# Designing a nanobody against a copper-exporting ATPase

The target is an archaeal putative copper-exporting P-type ATPase A, possibly a single domain of it.

Target sequence: MSKIKLTIEGMHCASCASNVERAVKKVRGVKDVTVSLMTNKCFVEMENADKEEIKKAVSKVGYKVVEVEE

Starting nanobody sequence: QVQLVESGGGPVEAGGSLRLSCAASGRTSSIALMAWFRQAPGKEREFLSVLNWRFDDTSIADSVKGRFTMSRDPAKITVYLQMNGLKPEDTAVYYCAAASRYRNYYVGLAKDWDDWGQGTQVTVSS

Predicted starting complex, target first:
Amino acid sequence: MSKIKLTIEGMHCASCASNVERAVKKVRGVKDVTVSLMTNKCFVEMENADKEEIKKAVSKVGYKVVEVEE
Amino acid sequence: QVQLVESGGGPVEAGGSLRLSCAASGRTSSIALMAWFRQAPGKEREFLSVLNWRFDDTSIADSVKGRFTMSRDPAKITVYLQMNGLKPEDTAVYYCAAASRYRNYYVGLAKDWDDWGQGTQVTVSS
């Protein structure tokens, strides 16, 4: 089980956070997702997930990952 | 089902420092987030900081960035708010709050938090 934290630009409402959560949760190997709107962060627990697929998932729903921390 | 007890408040001179503590007990295994808020007389509760317990990740509100820091005791379910450079406008009741593992997001309003402490008074004299 590994953990990453994403900082995401462009989330301004509860529906924004929900869209990110759902998109990231669909990525293979992602086990748990927590999105914090007021701090612009997405916390991901995963097993054998591709970080680049997670970043793409966020981009596809209209938001930009500006930082990834392990 | 989680009990939160704040401590460490009191009078302090302008420019001074205080460290607040919040100890959690009860069903603490469900806690995902812990936060500090404050409420000055006649004002709404103001978000100050949040810690994601599992990630050991803290964030601080812009209004107090550079002066306040949040940390935790890794040996127990306790968080701290270190407040430096205190000003009379920091006078308020300071509250600890907790939110469970079952929340996937939140908007930072008081209603988004499951459990609250009773608060600790901080009074900054000029």

Every structure here, and every gain, loss or tie in binding, is a computational estimate rather than a measurement.

## Step 1: valine 50 to arginine, tyrosine 105 to glutamate, tyrosine 106 to leucine

Problem: The binder's Val50 lies in the CDR2 loop, and Tyr105 and Tyr106 in CDR3 (numbered sequentially along the chain). The starting design has no reliable placement, so their contacts are unknown. Is it predicted to bind worse after these swaps?

Solution: Yes, it is predicted to bind worse, and the swaps are dropped. The variant also lacks a reliable placement, leaving no contacts to explain why.

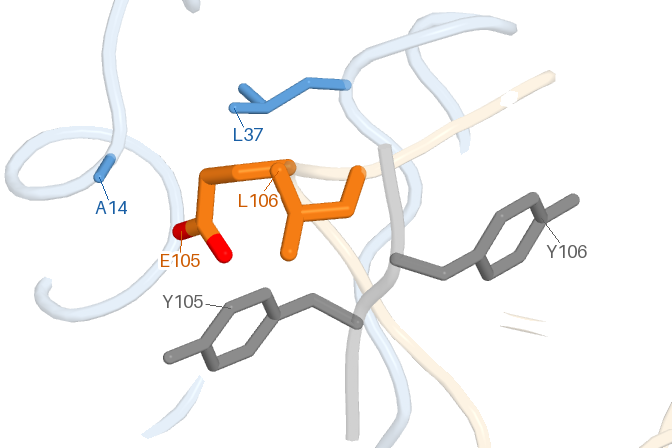
Tyrosine 105 to glutamate and tyrosine 106 to leucine near target Ala14 and Leu37, with the old binder overlaid on the new pose, old side chains gray, new ones orange and target residues blue. Each close-up shows one of several predicted models, with close polar atoms joined by dashes; only those that persist from model to model count as bonds in the text.

## Step 2: alanine 32 to tyrosine, glycine 108 to proline

Problem: The binder's Ala32 in CDR1 and Gly108 in CDR3 likewise have no known contacts. Do these swaps reduce its predicted hold?

Solution: No, the predicted hold becomes firmer, giving a new best design so far, with a credible pose. Tyr32 packs against and hydrogen-bonds to target Thr34, while Pro108 rests on target Met38. Added contact and a stiffer loop could each help.

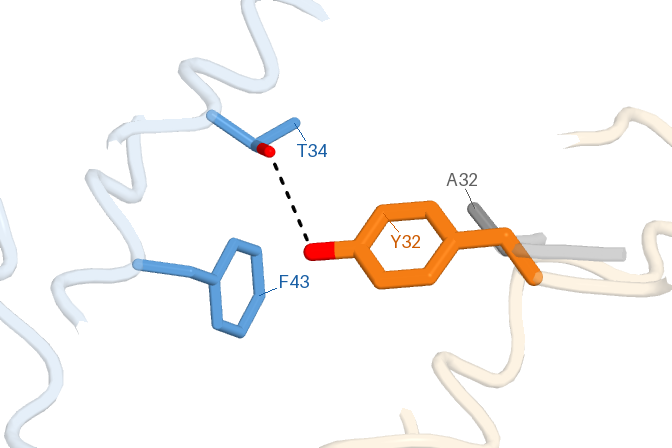
Alanine 32 to tyrosine, with target Thr34 and Phe43.

## Step 3: arginine 54 to histidine, phenylalanine 55 to tyrosine, asparagine 104 to tyrosine

Problem: In CDR2, Arg54 forms a salt bridge with target Glu45 and a backbone hydrogen bond with Lys3. The binder's Phe55 covers target Lys3, Lys5, Phe43, Val44 and Glu45. In CDR3, Asn104 touches target Glu21 and pairs backbones with Val35. Is this variant a poorer predicted binder?

Solution: Yes, far poorer in the prediction, and it is discarded. No dependable pose remains. Losing arginine's charge may matter, but the three swaps cannot be separated.

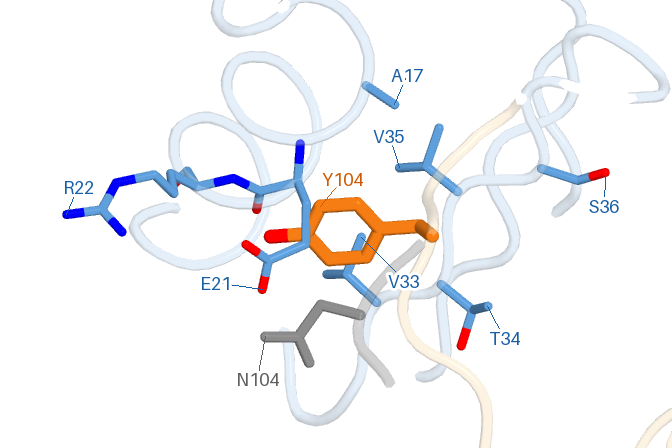
Asparagine 104 to tyrosine, overlaid on the earlier pose near target Ala17, Glu21 and Val35.

## Step 4: aspartate 57 to threonine, arginine 101 to isoleucine

Problem: Asp57 in CDR2 forms salt bridges with target Lys5 and Lys41 and touches Phe43. Arg101 in CDR3 forms one with target Asp32 and hydrogen-bonds to Thr34 and the Val33 backbone. Is predicted binding worse after these swaps?

Solution: Yes, it is predicted to be much worse, and neither is kept. The pose becomes uncertain, plausibly because neutral side chains cannot replace either charge pairing.

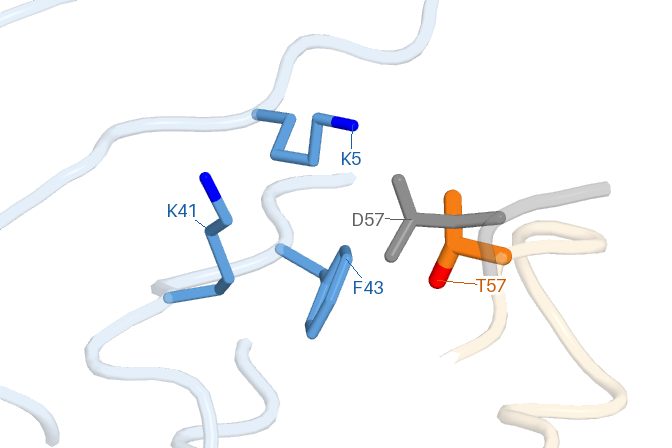
Aspartate 57 to threonine, with target Lys5, Lys41 and Phe43.

## Step 5: tyrosine 102 to lysine, asparagine 104 to tyrosine, tyrosine 105 to glutamate

Problem: In CDR3, Tyr102 makes no lasting contact, Asn104 meets target Glu21 and Val35, and Tyr105 lies against target Ala14, Ala17, Ser18 and Val35. Do these swaps loosen the modelled hold?

Solution: No, the modelled hold becomes firmer, and all three are kept. The pose shifts. Tyr104 now covers target Ala14, Ala17, Ser18 and Leu37 and hydrogen-bonds to Glu21. Glu105 touches target Thr34 and Ser36 and pairs backbones with Val35 and Met38. Lys102 stays uninvolved, while the binder's Arg103 gains a salt bridge with target Glu21. One tyrosine seems to inherit the other's helical patch, though no swap can claim sole credit.

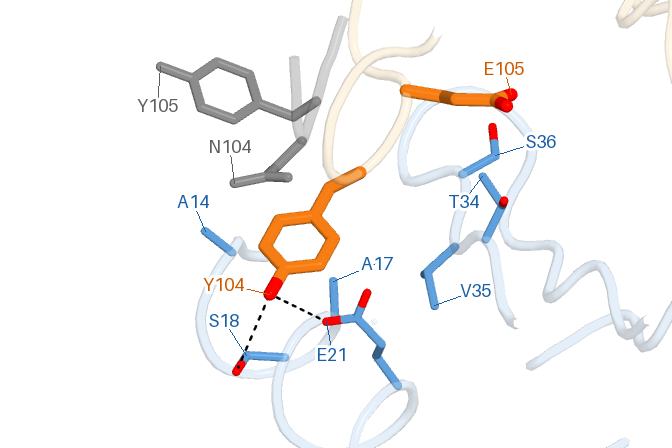
Tyrosine 105 to glutamate and asparagine 104 to tyrosine, with the old binder overlaid on the new pose near target Ala14, Ala17, Glu21 and Ser36.

## Step 6: arginine 103 to serine

Problem: Arg103 in CDR3 pairs its charge with target Glu21. Is the serine variant expected to be a poorer binder than the best design so far?

Solution: Yes, it is expected to be poorer, so arginine stays. Ser103 makes no lasting contact, and the binder's Arg101, Tyr104 and Glu105 each lose one. In this design, the salt bridge may steady the loop.

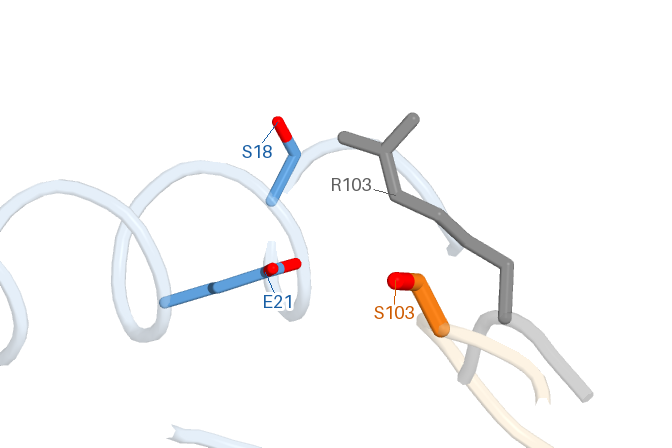
Arginine 103 to serine, with target Ser18 and Glu21.

## Step 7: arginine 101 to serine, arginine 103 to serine

Problem: The binder's Arg101 engages target Asp32, Val33 and Thr34, and its Arg103 engages target Glu21. Is computed binding worse after both swaps?

Solution: Yes, computed binding is far worse, and both are dropped. No trustworthy pose emerges. Serine 103 alone cost less, which suggests that Arg101 is an important anchor.

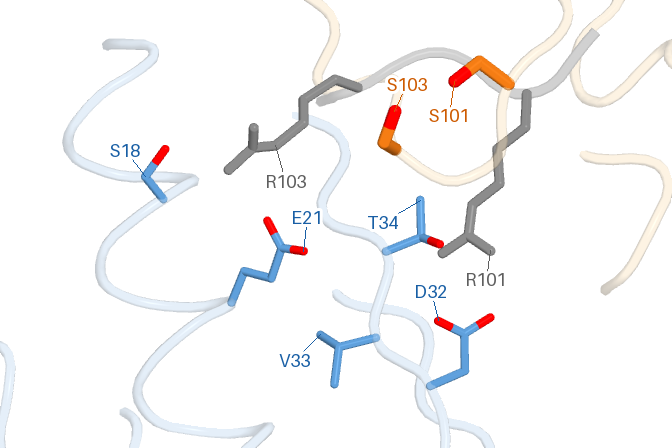
Arginine 101 to serine and arginine 103 to serine, with target Glu21, Asp32 and Thr34.

## Step 8: phenylalanine 55 to tryptophan, tyrosine 104 to phenylalanine

Problem: The binder's Phe55 lies across the target strands around Lys5 and Phe43. Its Tyr104 covers the target's Ala14 and Ala17 patch and hydrogen-bonds to Glu21. Do these swaps reduce the predicted hold?

Solution: Yes, the predicted hold drops sharply, and both are discarded. The placement becomes unreliable. Tryptophan may be too bulky, or the tyrosine hydroxyl may be missed.

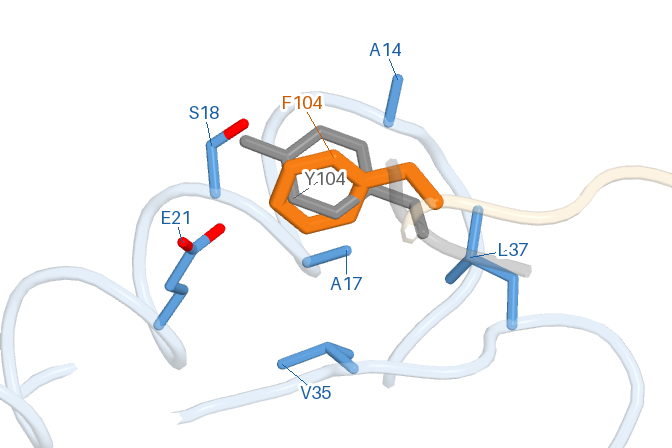
Tyrosine 104 to phenylalanine, with target Ala14, Ala17, Glu21 and Leu37.

## Step 9: aspartate 57 to serine

Problem: The binder's Asp57 sits against target Phe43 and pairs with Lys5 and Lys41. Is the serine variant a poorer predicted binder?

Solution: Yes, a far poorer one in the prediction, so aspartate stays. This swap alone leaves no dependable pose, probably because the two lysines need a negative partner.

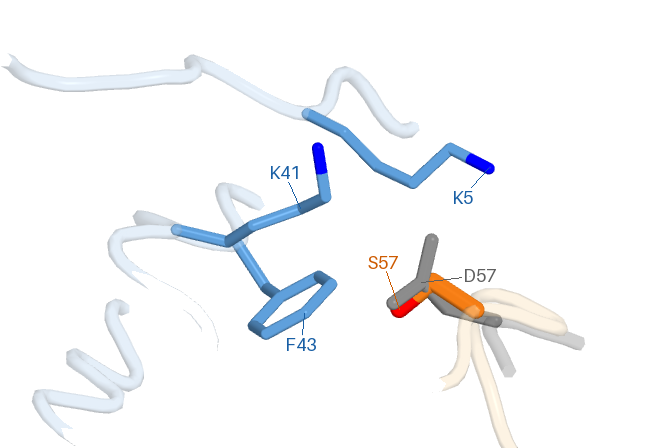
Aspartate 57 to serine, with target Lys5, Lys41 and Phe43.

## Step 10: tyrosine 106 to glutamate

Problem: Tyr106 in CDR3 rests on the target's loop residues Leu37 and Met38. Is predicted binding worse after this swap?

Solution: Yes, it is predicted to be worse, so tyrosine stays. Glu106 reaches only target Leu37, which the binder's Tyr104 stops packing against. A broad ring probably suits this greasy loop better than a charge.

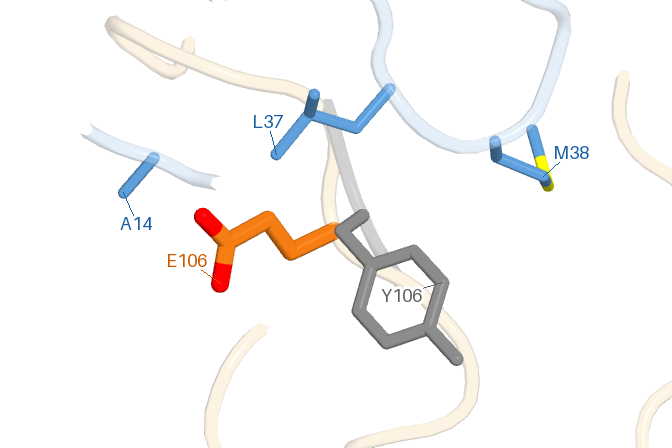
Tyrosine 106 to glutamate, with target Ala14, Leu37 and Met38.

## Step 11: valine 50 to arginine

Problem: Val50 in CDR2 only grazes target Met38. Forgive my asking, but does this swap reduce the modelled hold?

Solution: No, the modelled hold becomes firmer, making this the best design so far. The longer Arg50 hydrogen-bonds to target Thr39. The binder's Arg54 gains a salt bridge with target Asp32 and escapes the like charge of Lys3, and its Glu105 hydrogen-bonds to target Ser36. These gains apparently outweigh losing the bond from Tyr104 to target Glu21 and the packing of Tyr106 on target Leu37.

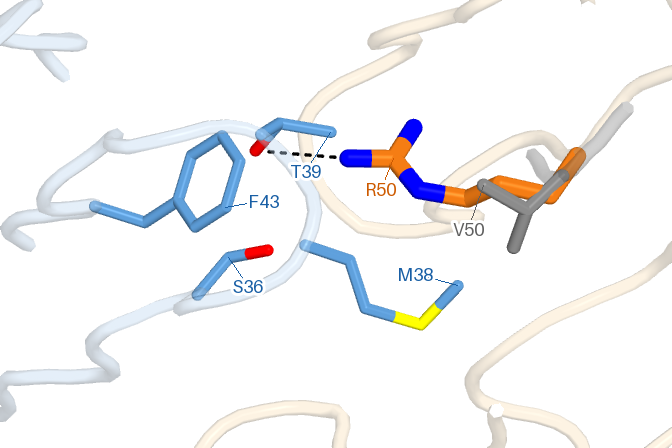
Valine 50 to arginine, with target Ser36, Met38 and Thr39.

## Step 12: aspartate 57 to tyrosine, arginine 103 to asparagine

Problem: The binder's Asp57 pairs with target Lys5 and Lys41, and its Arg103 with target Glu21. Is this variant expected to be a poorer binder?

Solution: Yes, it is expected to be much poorer, and it is discarded. Its pose is uncertain. Losing Asp57 is the likelier cause, given the earlier result with serine there.

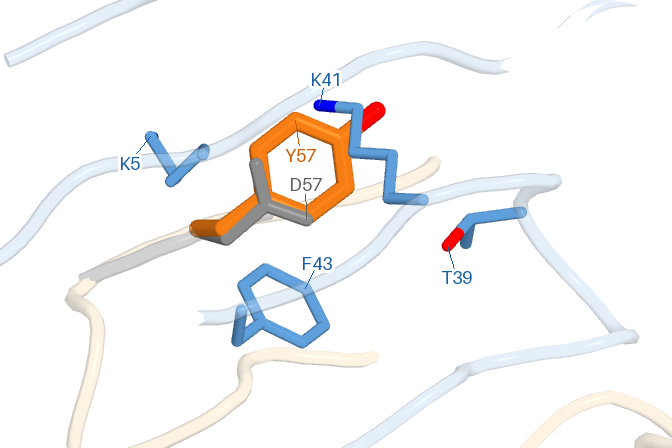
Aspartate 57 to tyrosine, overlaid on the earlier pose near target Lys5, Lys41 and Phe43.

## Step 13: tyrosine 32 to asparagine, arginine 54 to tyrosine, tyrosine 104 to methionine

Problem: The binder's Tyr32 holds target Thr34, its Arg54 bridges target Asp32 and Glu45, and its Tyr104 covers target Ala14, Ala17, Ser18 and Leu37. Is computed binding worse after these swaps?

Solution: Yes, computed binding is far worse, and none is kept. No credible pose survives. Two rings and a charge disappear together, so any could be responsible.

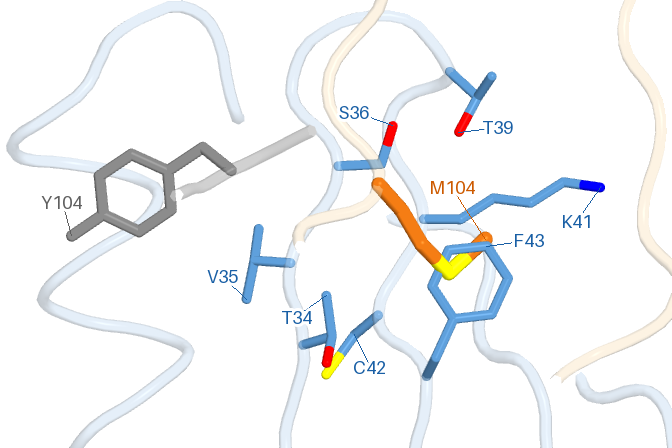
Tyrosine 104 to methionine, overlaid on the earlier pose near target Thr34, Val35 and Ser36.

## Step 14: tyrosine 106 to leucine

Problem: In the best design so far, Tyr106 of CDR3 has no consistent target contact. Does this swap reduce the predicted hold?

Solution: Yes, the predicted hold is reduced, so tyrosine stays. Leu106 touches target Leu37 and the binder's Glu105 gains backbone bonds, but its Tyr104 loses target Ala14 and Leu37. Since glutamate also disturbed Tyr104, the ring at 106 may help position that neighbor.

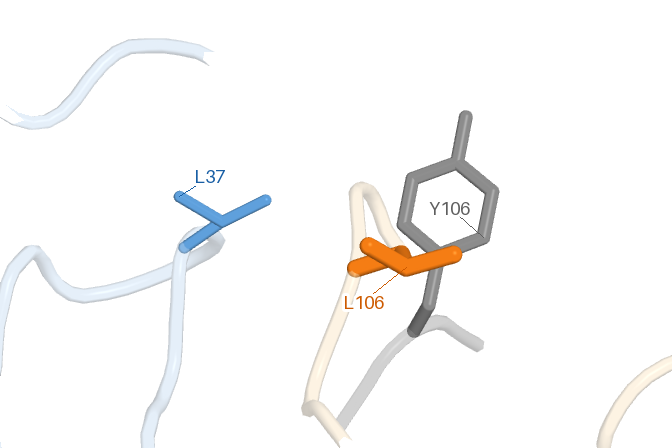
Tyrosine 106 to leucine, with target Leu37.

## Step 15: glutamate 105 to lysine

Problem: Glu105 in CDR3 packs against and hydrogen-bonds to target Ser36. Is the lysine variant a poorer predicted binder?

Solution: Yes, far poorer in the prediction, and it is dropped. The placement becomes unreliable. Lysine reverses the charge and cannot accept a side-chain hydrogen bond, and either may matter.

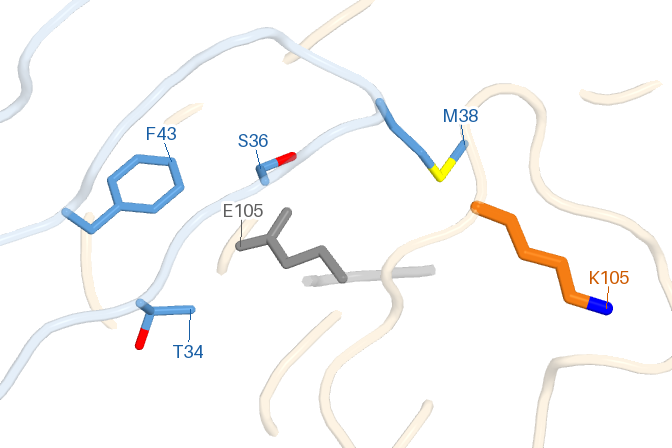
Glutamate 105 to lysine, overlaid on the earlier pose near target Thr34, Ser36 and Met38.

## Step 16: glutamate 105 to glutamine

Problem: Glutamine resembles the binder's Glu105, which touches target Ser36, but is neutral. Is predicted binding worse after this swap?

Solution: Yes, it is predicted to be much worse, so glutamate stays. Again no dependable pose remains. This arrangement seems to need the carboxylate, though one serine contact hardly explains so large a loss.

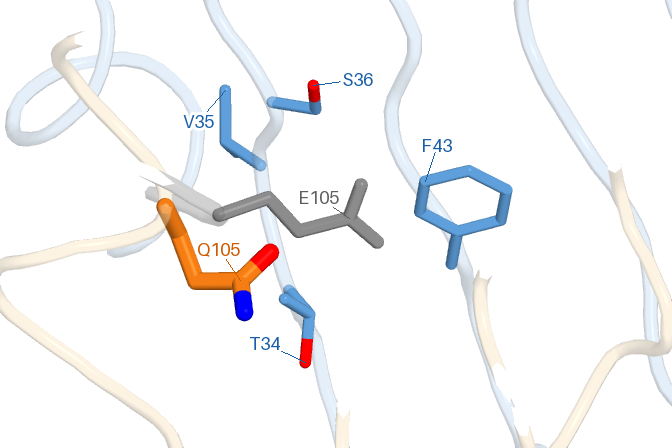
Glutamate 105 to glutamine, with target Thr34, Val35 and Ser36.

## Step 17: tyrosine 104 to methionine

Problem: The binder's Tyr104 covers target Ala14, Ala17, Ser18 and Leu37 and pairs backbones with Leu37. Does this swap alone loosen the modelled hold?

Solution: Yes, the modelled hold weakens greatly, and tyrosine stays. Met104 makes no lasting contact, and the binder's Arg101 loses its hydrogen bonds to target Val33 and Thr34. A flexible chain probably cannot seat the loop as the flat ring does.

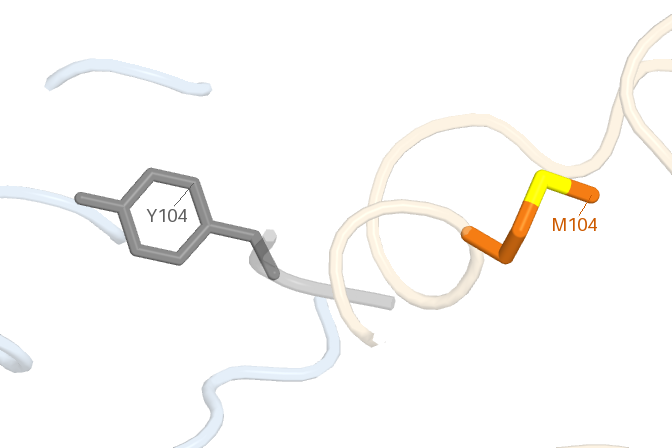
Tyrosine 104 to methionine, with the old binder overlaid on the new pose and no target residue near enough to draw.

## Step 18: arginine 103 to serine

Problem: The binder's Arg103 still forms its salt bridge with target Glu21, now in a design carrying Arg50. Is the serine variant expected to be a poorer binder?

Solution: No, it is expected to be a better binder, and the swap is kept. Ser103 only brushes target Glu21. The binder's Glu105 gains backbone bonds with target Val35 and Leu37, while its Tyr104 loses its own bond to Leu37. Only Arg50 distinguishes this from step 6, so it may let the loop settle differently once the salt bridge is gone.

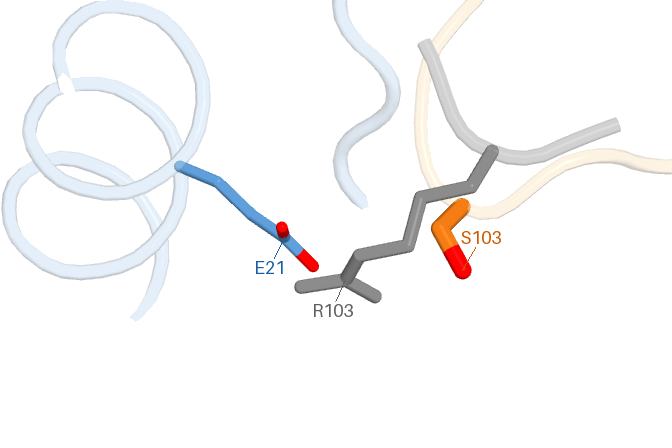
Arginine 103 to serine, with target Glu21.

## The resulting design

The overall best design comes from step 18 and carries Tyr32, Arg50, Lys102, Ser103, Tyr104, Glu105 and Pro108. It is predicted to bind far better than the start, with moderate confidence in its interface.

Final sequence: QVQLVESGGGPVEAGGSLRLSCAASGRTSSIYLMAWFRQAPGKEREFLSRLNWRFDDTSIADSVKGRFTMSRDPAKITVYLQMNGLKPEDTAVYYCAAASRKSYEYVPLAKDWDDWGQGTQVTVSS

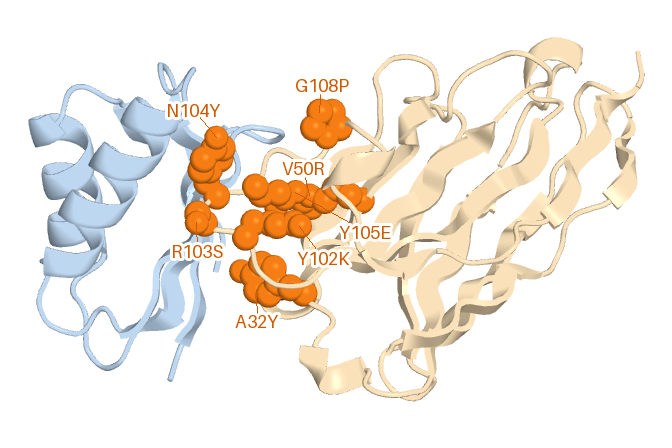
The whole final complex, with the target pale blue, the binder pale orange and side chains that differ from the start as orange spheres.

## What this target wants from a binder

The predictions favor matched charges on the target's strands: binder Asp57 against target Lys5 and Lys41, Arg54 against target Asp32 and Glu45, and Arg101 against target Asp32. They also favor aromatic cover, with Tyr104 on target Ala14, Ala17 and Leu37, and Tyr106 on target Leu37 and Met38. The binder's Phe55 covers the area around target Phe43 and its Tyr32 holds target Thr34, though neither was tested alone.

Position 105 favors glutamate, lying on target Ser36 with its backbone bonded to Val35, Leu37 and Met38. Arg50 helps despite having no steady contact in the final model, and serine at 103 is favored only alongside it.

The predictions disfavor neutralizing binder positions 57 or 101, putting lysine or glutamine at 105, and trading the tyrosines at 104 or 106 for non-aromatic side chains.